Variants of an antibody Fv against sporulation protein SsgA

The target is the sporulation protein SsgA from actinomycetes, with this sequence: MTELIYPATAVLNGQHRVPVSLIYDPADPWAVTLAVGARLWLFARDLLASGVYEPAGHGDVQVRPDTGGAVDAVLVSLSSPSGTAELALPRGTVEALLDAADALVPAGHEEIDWDTEWSHLTEGPAAA

The starting binder is an antibody Fv, with these heavy and light variable domains: VH: QVELVQSGAEVKKPGESLKISCKGSGYGAKYMNIGWVRQAPGKGLEWMGIISLRRGSTRYSPSFQGQVTISADKSISTAYLQWSSLKASDTAMYYCATFNKINRAFPYWGQGTLVTVSS VL: DIALTQPASVSGSPGQSITISCTGTSSDVGKLIGFSWYQQHPGKAPKLMIYDVSKRASGVSNRFSGSKSGNTASLTISGLQAEDEADYYCSSFAKSLRVIVFGGGTKLTVL

A model of the two together, with the target as the first chain:
């Protein structure tokens, strides 16, 4: 299956517009990649899905909705030993990727193997 | 700004059917996982099952498998709990709550639906 | 069989610290993952206080803290206040059974 690439303009730390991409590869069906410049951040698909409607995550990648800004956004907080960053992603782009991923690898597949699915939720840490 | 609004209290007789609802609102409501939790009068919380609004898939507690039906209507972000034949022992408060699979917790709760089953 | 055992009641005076325990009955210590704690005042829906053992939910006072040792999770409330008088429930995911379990609840009385 061909990977999906959703380019967007994100707001970095509430100030700077930067180009990003959300990437979904059906060969790694429970993960998504956020590309910010030359950096790739890999994290759980369901972390992104949960973060659309409530704060989610407790590691290097945390996702939450942003209802206080001028534009509906999904906030992605990234942490590394060298510092932290927060990206505001357009909500429409996040939802488009999630909906397209669901069409390629449907939710019914996840329900067949609950043990594997629950384990994979803890195995998608961010890459610095 | 996720909210869960449940249908109103019900007074029923044994043998009657019932379907109660839990409507999610706010951005991203279609991605919610909704759990149903029972609390009999003076008793603790019991998990009954969960449904993914996004996927339509369900998981039941073994204690409630076959005793209730959990369903959803994704187009209106609503989960349902239903009985085909109520018993007096079904008298309880029924909560819906979002379940965060990442955090493994129920962060947002509906107001509850009191179901009273008596002759 | 997976169960979460809590004391039926605990009490404390204003300003004190109290701890509520939640112990899993499991032969496999690693079978319970993701302990969470809920506060319930009479007539109200439960409120999430702590998730993932020790993380406070949004808007929860730093007087509430969570910890775990083996299969026992603990909720500690410092600087006890009258408003803390409520029922407290722990919850966890039982991985082998793929179910969510609630503890039996603990009534906290503030004297």
């Amino acid at each position: 299956m061909t990977e999906l690439i959703y380019p967007a303009t994100a707001v970095l730390n509430g100030q700077h517009r930067v180009p990003v991409s959300l990437i979904y590869d059906p060969a790694d069906p429970w993960a998504v990649t956020l590309a910010v410049g030359a950096r790739l951040w890999l994290f759980a698909r369901d972390l992104l899905a949960s973060g659309v409607y409530e704060p989610a995550g407790h590691g290097d990648v945390q996702v939450r909705p942003d209802t206080g800004g001028a534009v509906d956004a999904v906030l992605v907080s990234l942490s590394s030993p060298s510092g932290t960053a927060e990206l505001a992603l357009p909500r429409g782009t996040v939802e488009a990727l999630l909906d397209a991923a669901d069409a390629l690898v449907p939710a019914g597949h996840e329900e067949i193997d609950w043990d594997t699915e629950w384990s994979h939720l803890t195995e998608g840490p961010a890459a610095a | 700004q996720v909210e869960l609004v449940q249908s109103g209290a019900e007074v029923k007789k044994p043998g009657e059917s019932l379907k109660i609802s839990c409507k999610g609102s706010g951005y991203g409501a279609k991605y919610m996982n909704i759990g149903w939790v029972r609390q009999a009068p003076g008793k603790g919380l019991e998990w009954m099952g969960i449904i993914s609004l996004r996927r339509g898939s369900t998981r039941y507690s073994p204690s409630f498998q076959g005793q209730v039906t959990i369903s959803a209507d994704k187009s209106i972000s609503t989960a349902y709990l239903q009985w085909s034949s109520l018993k007096a022992s079904d008298t309880a408060m029924y909560y819906c709550a979002t379940f965060n699979k990442i955090n493994r917790a129920f962060p947002y709760w509906g107001q509850g639906t009191l179901v009273t089953v008596s002759s | 069989d997976i169960a979460l055992t809590q004391p039926a009641s605990v009490s404390g005076s204003p300003g004190q610290s109290i701890t509520i325990s939640c112990t899993g009955t499991s032969s496999d210590v690693g079978k319970l993952i993701g302990f969470s704690w809920y506060q319930q005042h009479p007539g109200k829906a439960p409120k999430l206080m702590i998730y993932d053992v020790s993380k406070r939910a949004s808007g929860v006072s730093n007087r509430f803290s969570g910890s775990k040792s083996g299969n026992t999770a603990s909720l500690t409330i410092s600087g006890l206040q009258a408003e803390d008088e409520a029922d407290y429930y722990c919850s966890s995911f039982a991985k082998s059974l793929r179910v969510i379990v609630f503890g039996g609840g603990t009534k906290l009385t503030v004297l």

The site of interest includes the target's stretch from Ala44 to His58, where acidic Asp46 and Glu54 lie among hydrophobic residues such as Leu47, Val52 and Tyr53. It also takes in a helix bearing Glu95, Leu98, Asp99 and Asp102, and a loop in which Asp113 and Asp115 flank Trp114.

Binder residues are labelled HC (heavy chain) or LC (light chain), and unlabelled residues belong to the target. Numbering runs sequentially along each chain, without an antibody numbering scheme. All structures and binding changes described here are computational predictions, not experimental observations. Each variant is made from, and compared with, the best design so far, called the parent.

1. This variant puts asparagine in place of HC Ile102, in CDR-H3. The starting design has no reliable placement on the target, so the isoleucine's partners are unknown. With the asparagine, the modelled complex seems more loosely bound. Its placement is also uncertain, so no contact explains the cost of trading a hydrophobic side chain for an amide. The starting design remains the parent.

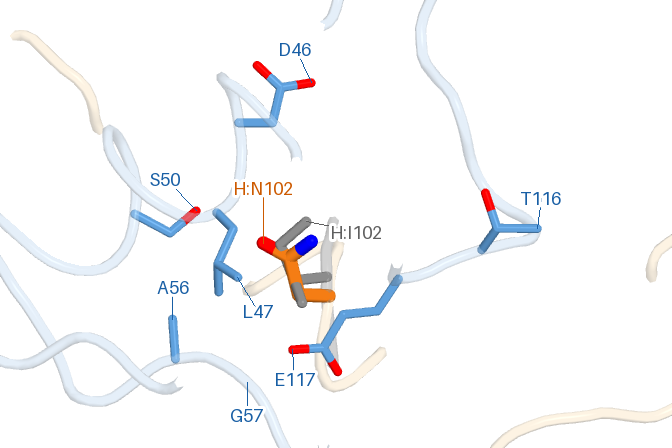
Asparagine in place of HC Ile102, with the old side chain in gray, the new one in orange and target residues, including Asp46, Leu47 and Ser50, in blue. Only one of the repeated predictions is pictured each time, with dashes for its possible hydrogen bonds; the text counts only contacts that most of the models share.

2. Here the mutations are leucine in place of HC Gly28, in CDR-H1, and arginine in place of HC Ile102. Neither old residue has contacts that can be assigned. In the prediction, this variant looks like a worse binder than the parent. It still has no dependable position on the target, and the effect of added bulk in one loop cannot be separated from that of added charge in the other. Neither mutation is kept.

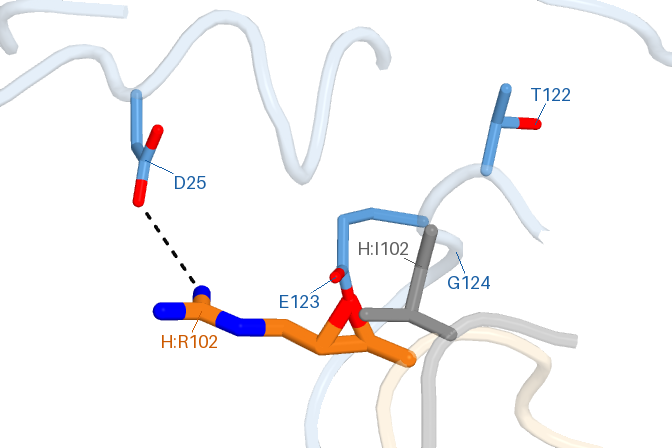
Arginine in place of HC Ile102, with the parent laid onto the variant's pose and target Asp25, Thr122, Glu123 and Gly124 drawn.

3. Next comes valine in place of HC Tyr31, a CDR-H1 residue whose partners are likewise undefined. With valine in place, predicted binding falls. Losing a large aromatic ring and its hydroxyl may remove useful binding surface, but the structure is too uncertain to confirm this. The tyrosine stays.

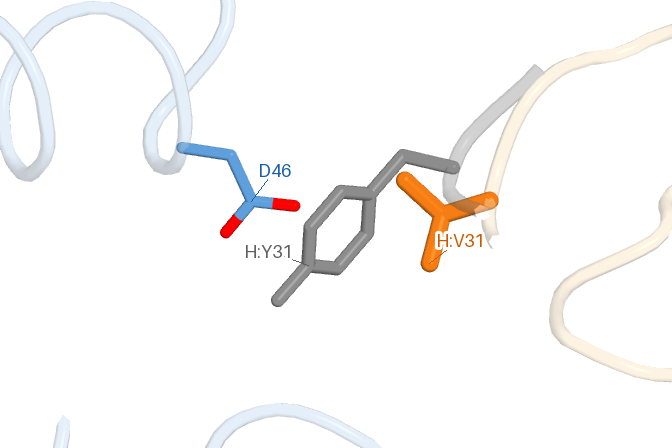
Valine in place of HC Tyr31, with the parent laid onto the variant's pose and target Asp46 drawn.

4. This variant has aspartate in place of HC Asn33, in CDR-H1, and arginine in place of HC Pro107, in CDR-H3. Again the parent offers no trustworthy contacts for either. With these mutations, the modelled complex seems far more tightly bound. The Fv now takes a definite position, with the backbone of HC Asp33 hydrogen bonding to Tyr53 and HC Arg107 resting against Glu54. Removing proline may let CDR-H3 adopt a more suitable shape, and arginine plausibly suits an acidic neighbour, but neither mutation can be credited alone. Both are carried forward.

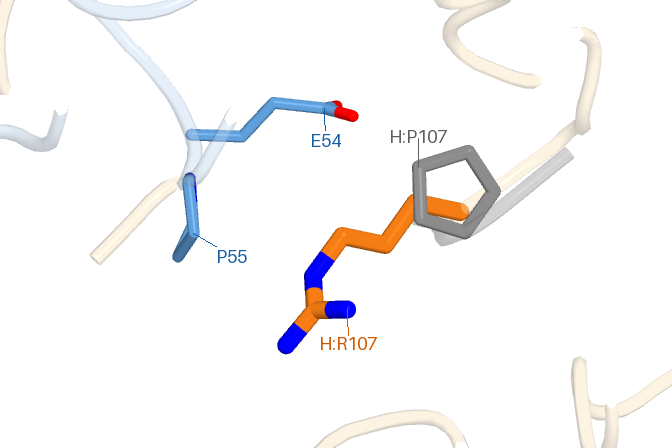
Arginine in place of HC Pro107, shown with target Glu54 and Pro55.

5. The mutations are lysine in place of HC Arg54, in CDR-H2, and glycine in place of HC Arg107. The first arginine forms salt bridges with Asp46 and Asp102 while lying near the like charge of Arg45; the second leans on Glu54. As computed, the variant looks like neither a better nor a worse binder than the parent. HC Lys54 pairs with Asp99 and Asp102, HC Gly107 only grazes Glu54, and HC Tyr31 gains contact with Asp99. Either both arginines are replaceable here, or gains and losses cancel. The parent is retained.

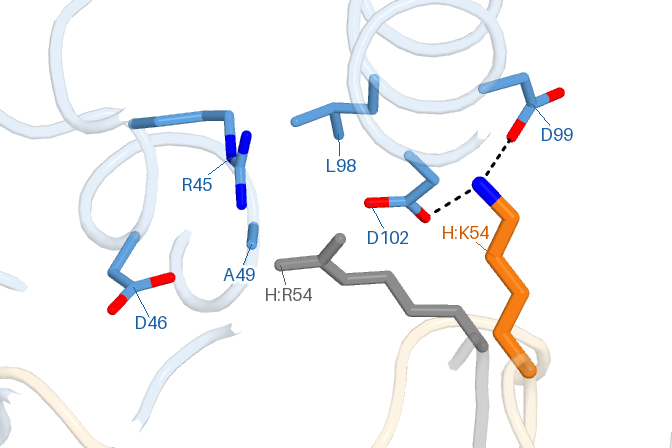
Lysine in place of HC Arg54, shown with target residues including Arg45, Asp46, Asp99 and Asp102.

6. This variant puts glutamate in place of HC Lys101, a CDR-H3 residue that lies against Trp114. With glutamate in place, predicted binding rises sharply. HC Glu101 touches both Ile112 and Trp114, HC Arg104 also reaches Trp114, and HC Arg54 meets Ala49. Meanwhile HC Tyr31 exchanges its packing on Tyr53 and Leu98 for Asp99, and HC Lys30 loses its salt bridge to Asp99. Simple charge matching would argue against this mutation, since the glutamate sits near Asp46, so better seating against the Trp114 loop may outweigh the repulsion. The variant becomes the parent.

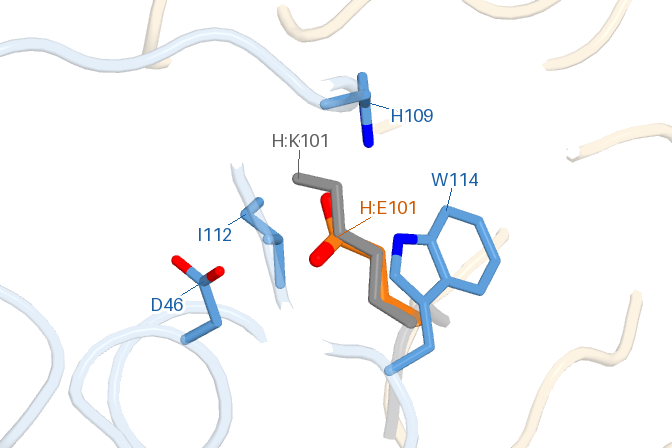
Glutamate in place of HC Lys101, shown with target Asp46, His109, Ile112 and Trp114.

7. Methionine goes in place of both HC Asn103 and HC Arg104, in CDR-H3. The asparagine hydrogen bonds to the backbone of Pro55 and Gly57, while the arginine lies against Trp114 and bonds to its backbone. With the two methionines, the modelled complex seems far more loosely bound, and the Fv can no longer be placed reliably. Methionine's side chain cannot donate hydrogen bonds, so losing these backbone attachments is a likely cause, though each position's share is unclear. Both mutations are dropped.

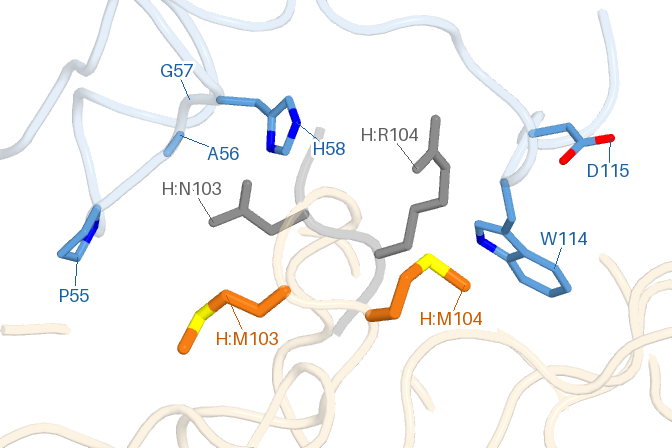
Methionines in place of HC Asn103 and HC Arg104, shown with target Pro55 through His58, Trp114 and Asp115.

8. This variant has tryptophan in place of HC Ile50, in CDR-H2, and threonine in place of HC Ile102. The first isoleucine has no consistent target contact; the second packs against Asp46 and Leu47 and hydrogen bonds through its backbone to His58. In the prediction, the variant looks like a worse binder than the parent. The tryptophan finds no steady partner. HC Thr102 keeps the Leu47 and His58 contacts and adds a hydrogen bond to Ser50, but gives up Asp46. HC Phe99 loses its contacts with Tyr53 and Trp114, while HC Glu101 is no longer close to Asp46. The lost contacts may outweigh the new bond and eased repulsion, and either mutation could be responsible. The parent stands.

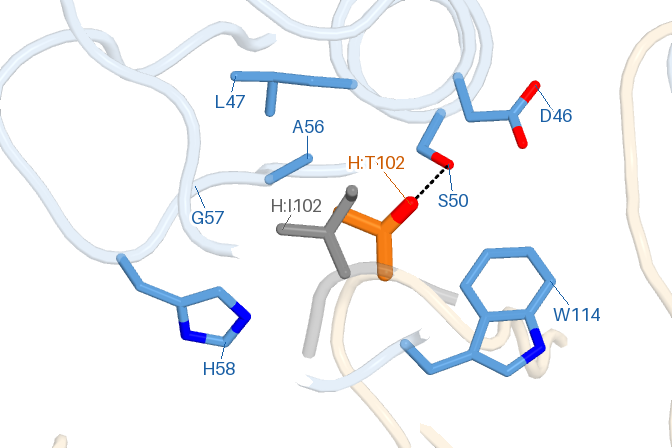
Threonine in place of HC Ile102, shown with target residues including Asp46, Leu47, Ser50 and His58.

9. The mutations are arginine in place of HC Tyr31 and lysine in place of HC Arg54. The tyrosine lies across Val52, Glu95 and Asp99 and hydrogen bonds to Asp99; HC Arg54 bridges Asp46 and Asp102 and touches Ala49. With both mutations in place, predicted binding falls steeply. HC Arg31 forms salt bridges with Glu95, Asp99 and Asp102 and touches Leu98, and LC Lys95 gains a bridge to Asp113. HC Lys54, however, keeps only Ala49. Since that lysine is tolerated in variant 5, the trouble may be the missing aromatic ring, or the new arginine taking the lysine's acidic partners. New salt bridges do not guarantee a better prediction, and neither mutation is kept.

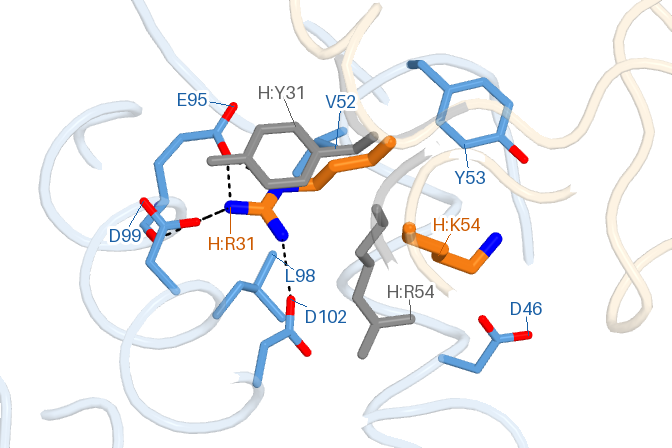
Arginine in place of HC Tyr31 and lysine in place of HC Arg54, shown with target residues including Asp46, Val52, Glu95, Asp99 and Asp102.

10. Here histidine goes in place of LC Arg98, a CDR-L3 residue that touches Glu110 and hydrogen bonds to its backbone. With the histidine, the modelled complex seems about as tightly bound. The packing on Glu110 survives without the hydrogen bond, which suggests that this bond contributes little. The parent keeps its arginine.

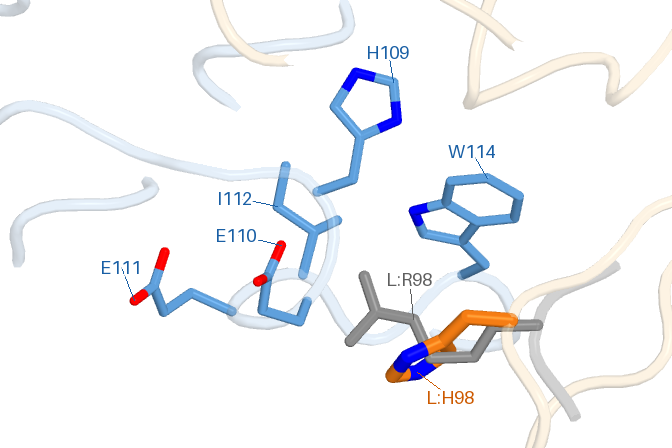
Histidine in place of LC Arg98, shown with target His109 through Ile112 and Trp114.

11. This variant puts isoleucine in place of HC Gly28 and valine in place of HC Asn100, in CDR-H3. The glycine only brushes Val52, Tyr53 and Arg91; the asparagine rests on Ser50 and hydrogen bonds to Glu54. As computed, the variant looks like a far worse binder than the parent, with no dependable placement. Valine cannot replace the amide's hydrogen bond, and isoleucine may crowd a spot where glycine fits, so either could be at fault. Both are discarded.

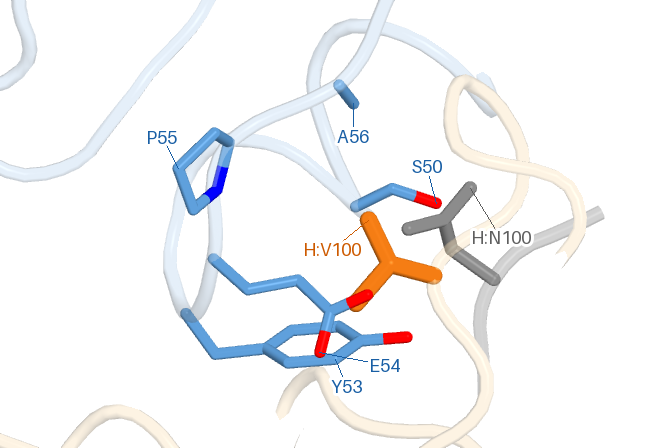
Valine in place of HC Asn100, with the variant laid onto the parent's pose and target Ser50 and Tyr53 through Ala56 drawn.

12. The mutations are phenylalanine in place of HC Ile102, which contacts Asp46, Leu47 and His58, and tyrosine in place of LC Phe93, a CDR-L3 residue that touches Trp114. With both in place, predicted binding rises. HC Phe102 keeps the isoleucine's contacts and extends to Ala44 and Trp114, whereas LC Tyr93 has no steady partner. HC Lys30 regains its bridge to Asp99, HC Tyr31 shifts its packing from Asp99 back to Tyr53 and Leu98, and LC Lys55 loses a hydrogen bond to the His58 backbone. The larger ring plausibly fills the space between Leu47 and Trp114, although neither mutation is tested alone. Both pass into the new parent.

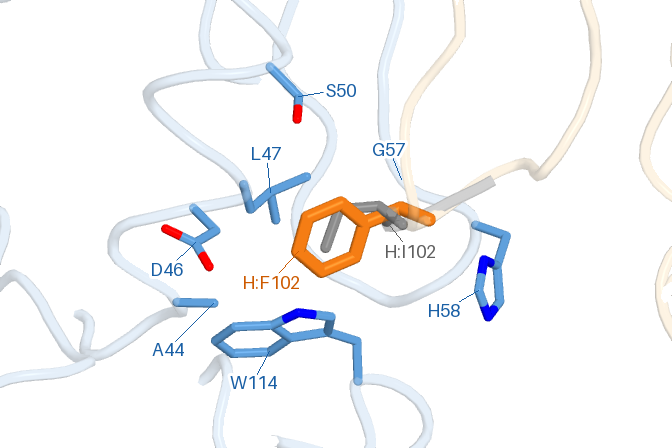
Phenylalanine in place of HC Ile102, shown with target residues including Ala44, Asp46, Leu47, His58 and Trp114.

13. This variant has methionine in place of HC Asn103, which hydrogen bonds to the Gly57 backbone, and threonine in place of LC Lys55, a CDR-L2 residue that now only skims Gly57 and Gln62. With this pair, the modelled complex seems far more loosely bound, and its arrangement becomes uncertain. The methionine is shared with variant 7, which makes it the likelier cause, though the light chain mutation may contribute. The parent is unchanged.

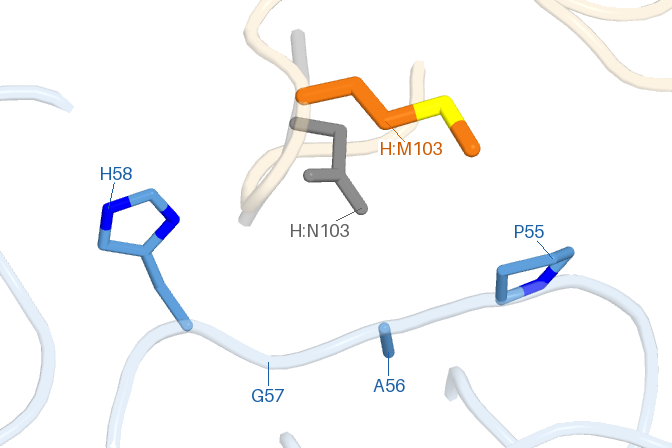
Methionine in place of HC Asn103, shown with target Pro55, Ala56, Gly57 and His58.

14. Histidine goes in place of HC Arg104, which in this parent forms a salt bridge with Asp115. In the prediction, the variant looks like neither a better nor a worse binder than the parent. The histidine makes no lasting contact, HC Arg55 loses touch with Gly108, and HC Glu101 no longer sits near Asp46. The salt bridge seems dispensable, or its loss is offset by reduced repulsion. The arginine is retained.

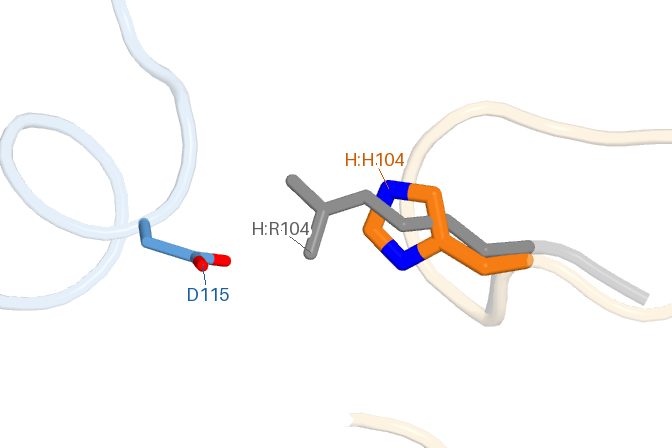
Histidine in place of HC Arg104, shown with target Asp115.

15. This variant puts glycine in place of HC Asn103, the residue that hydrogen bonds to the Gly57 backbone. With glycine in place, predicted binding falls. HC Gly103 makes only faint contact with His58. HC Asn100 shifts its packing from Ala56 to Glu54, HC Phe102 picks up Ala56, and LC Lys95 loses its bridge to Asp115. This single mutation supports the idea that the asparagine's amide anchors CDR-H3, a job that neither glycine nor methionine seems able to do. The asparagine stays.

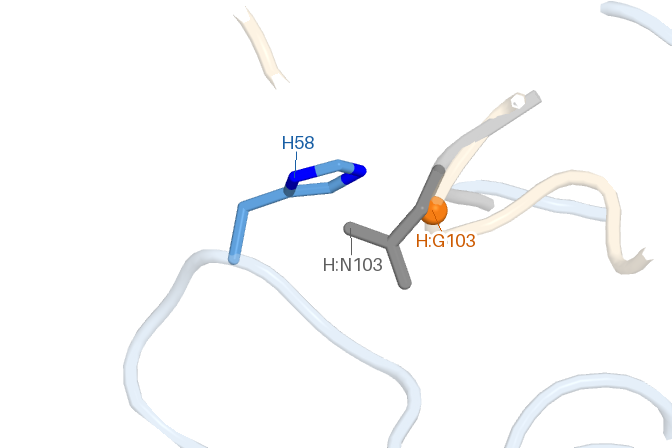
Glycine in place of HC Asn103, with the parent laid onto the variant's pose and target His58 drawn.

The best design overall is variant 12, which has a confidently modelled interface and is predicted to bind far better than the start. It carries HC Asp33, HC Glu101, HC Phe102, HC Arg107 and LC Tyr93, and its sequence is: VH: QVELVQSGAEVKKPGESLKISCKGSGYGAKYMDIGWVRQAPGKGLEWMGIISLRRGSTRYSPSFQGQVTISADKSISTAYLQWSSLKASDTAMYYCATFNEFNRAFRYWGQGTLVTVSS VL: DIALTQPASVSGSPGQSITISCTGTSSDVGKLIGFSWYQQHPGKAPKLMIYDVSKRASGVSNRFSGSKSGNTASLTISGLQAEDEADYYCSSYAKSLRVIVFGGGTKLTVL

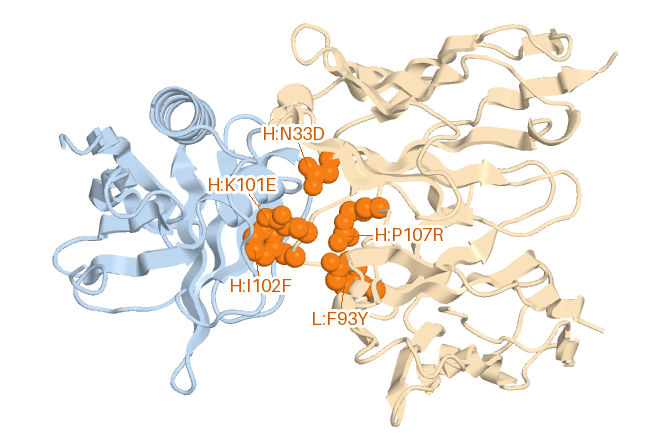
The whole final complex, with the target in pale blue, the binder in pale orange and the side chains that differ from the start as orange spheres.

Against this target, the predictions favor an interface carried mainly by the heavy chain, with CDR-H3 at its centre. They favor a large hydrophobic side chain at HC position 102, where phenylalanine spans Ala44, Asp46, Leu47 and Trp114, and glutamate over lysine at HC position 101, against Trp114. On either side, small amides suit the target's loop: HC Asn100 bonds to Glu54 and the Pro55 backbone, and HC Asn103, for which the evidence is more direct, bonds to the Gly57 backbone.

Around that centre, the favored design keeps aromatic HC Tyr31 across Val52, Tyr53, Glu95 and Leu98, and includes the pair HC Asp33 and HC Arg107 beside Tyr53 and Glu54. Basic side chains at HC positions 30, 54 and 55 and LC position 95 meet the target's aspartates, while HC position 104 and LC position 98 tolerate histidine. The predictions argue against shrinking HC Tyr31, putting polar residues at HC position 102, or replacing the two asparagines with side chains that lack their hydrogen bonds. Although the site is acidic, they do not favor adding positive charge at the expense of close packing.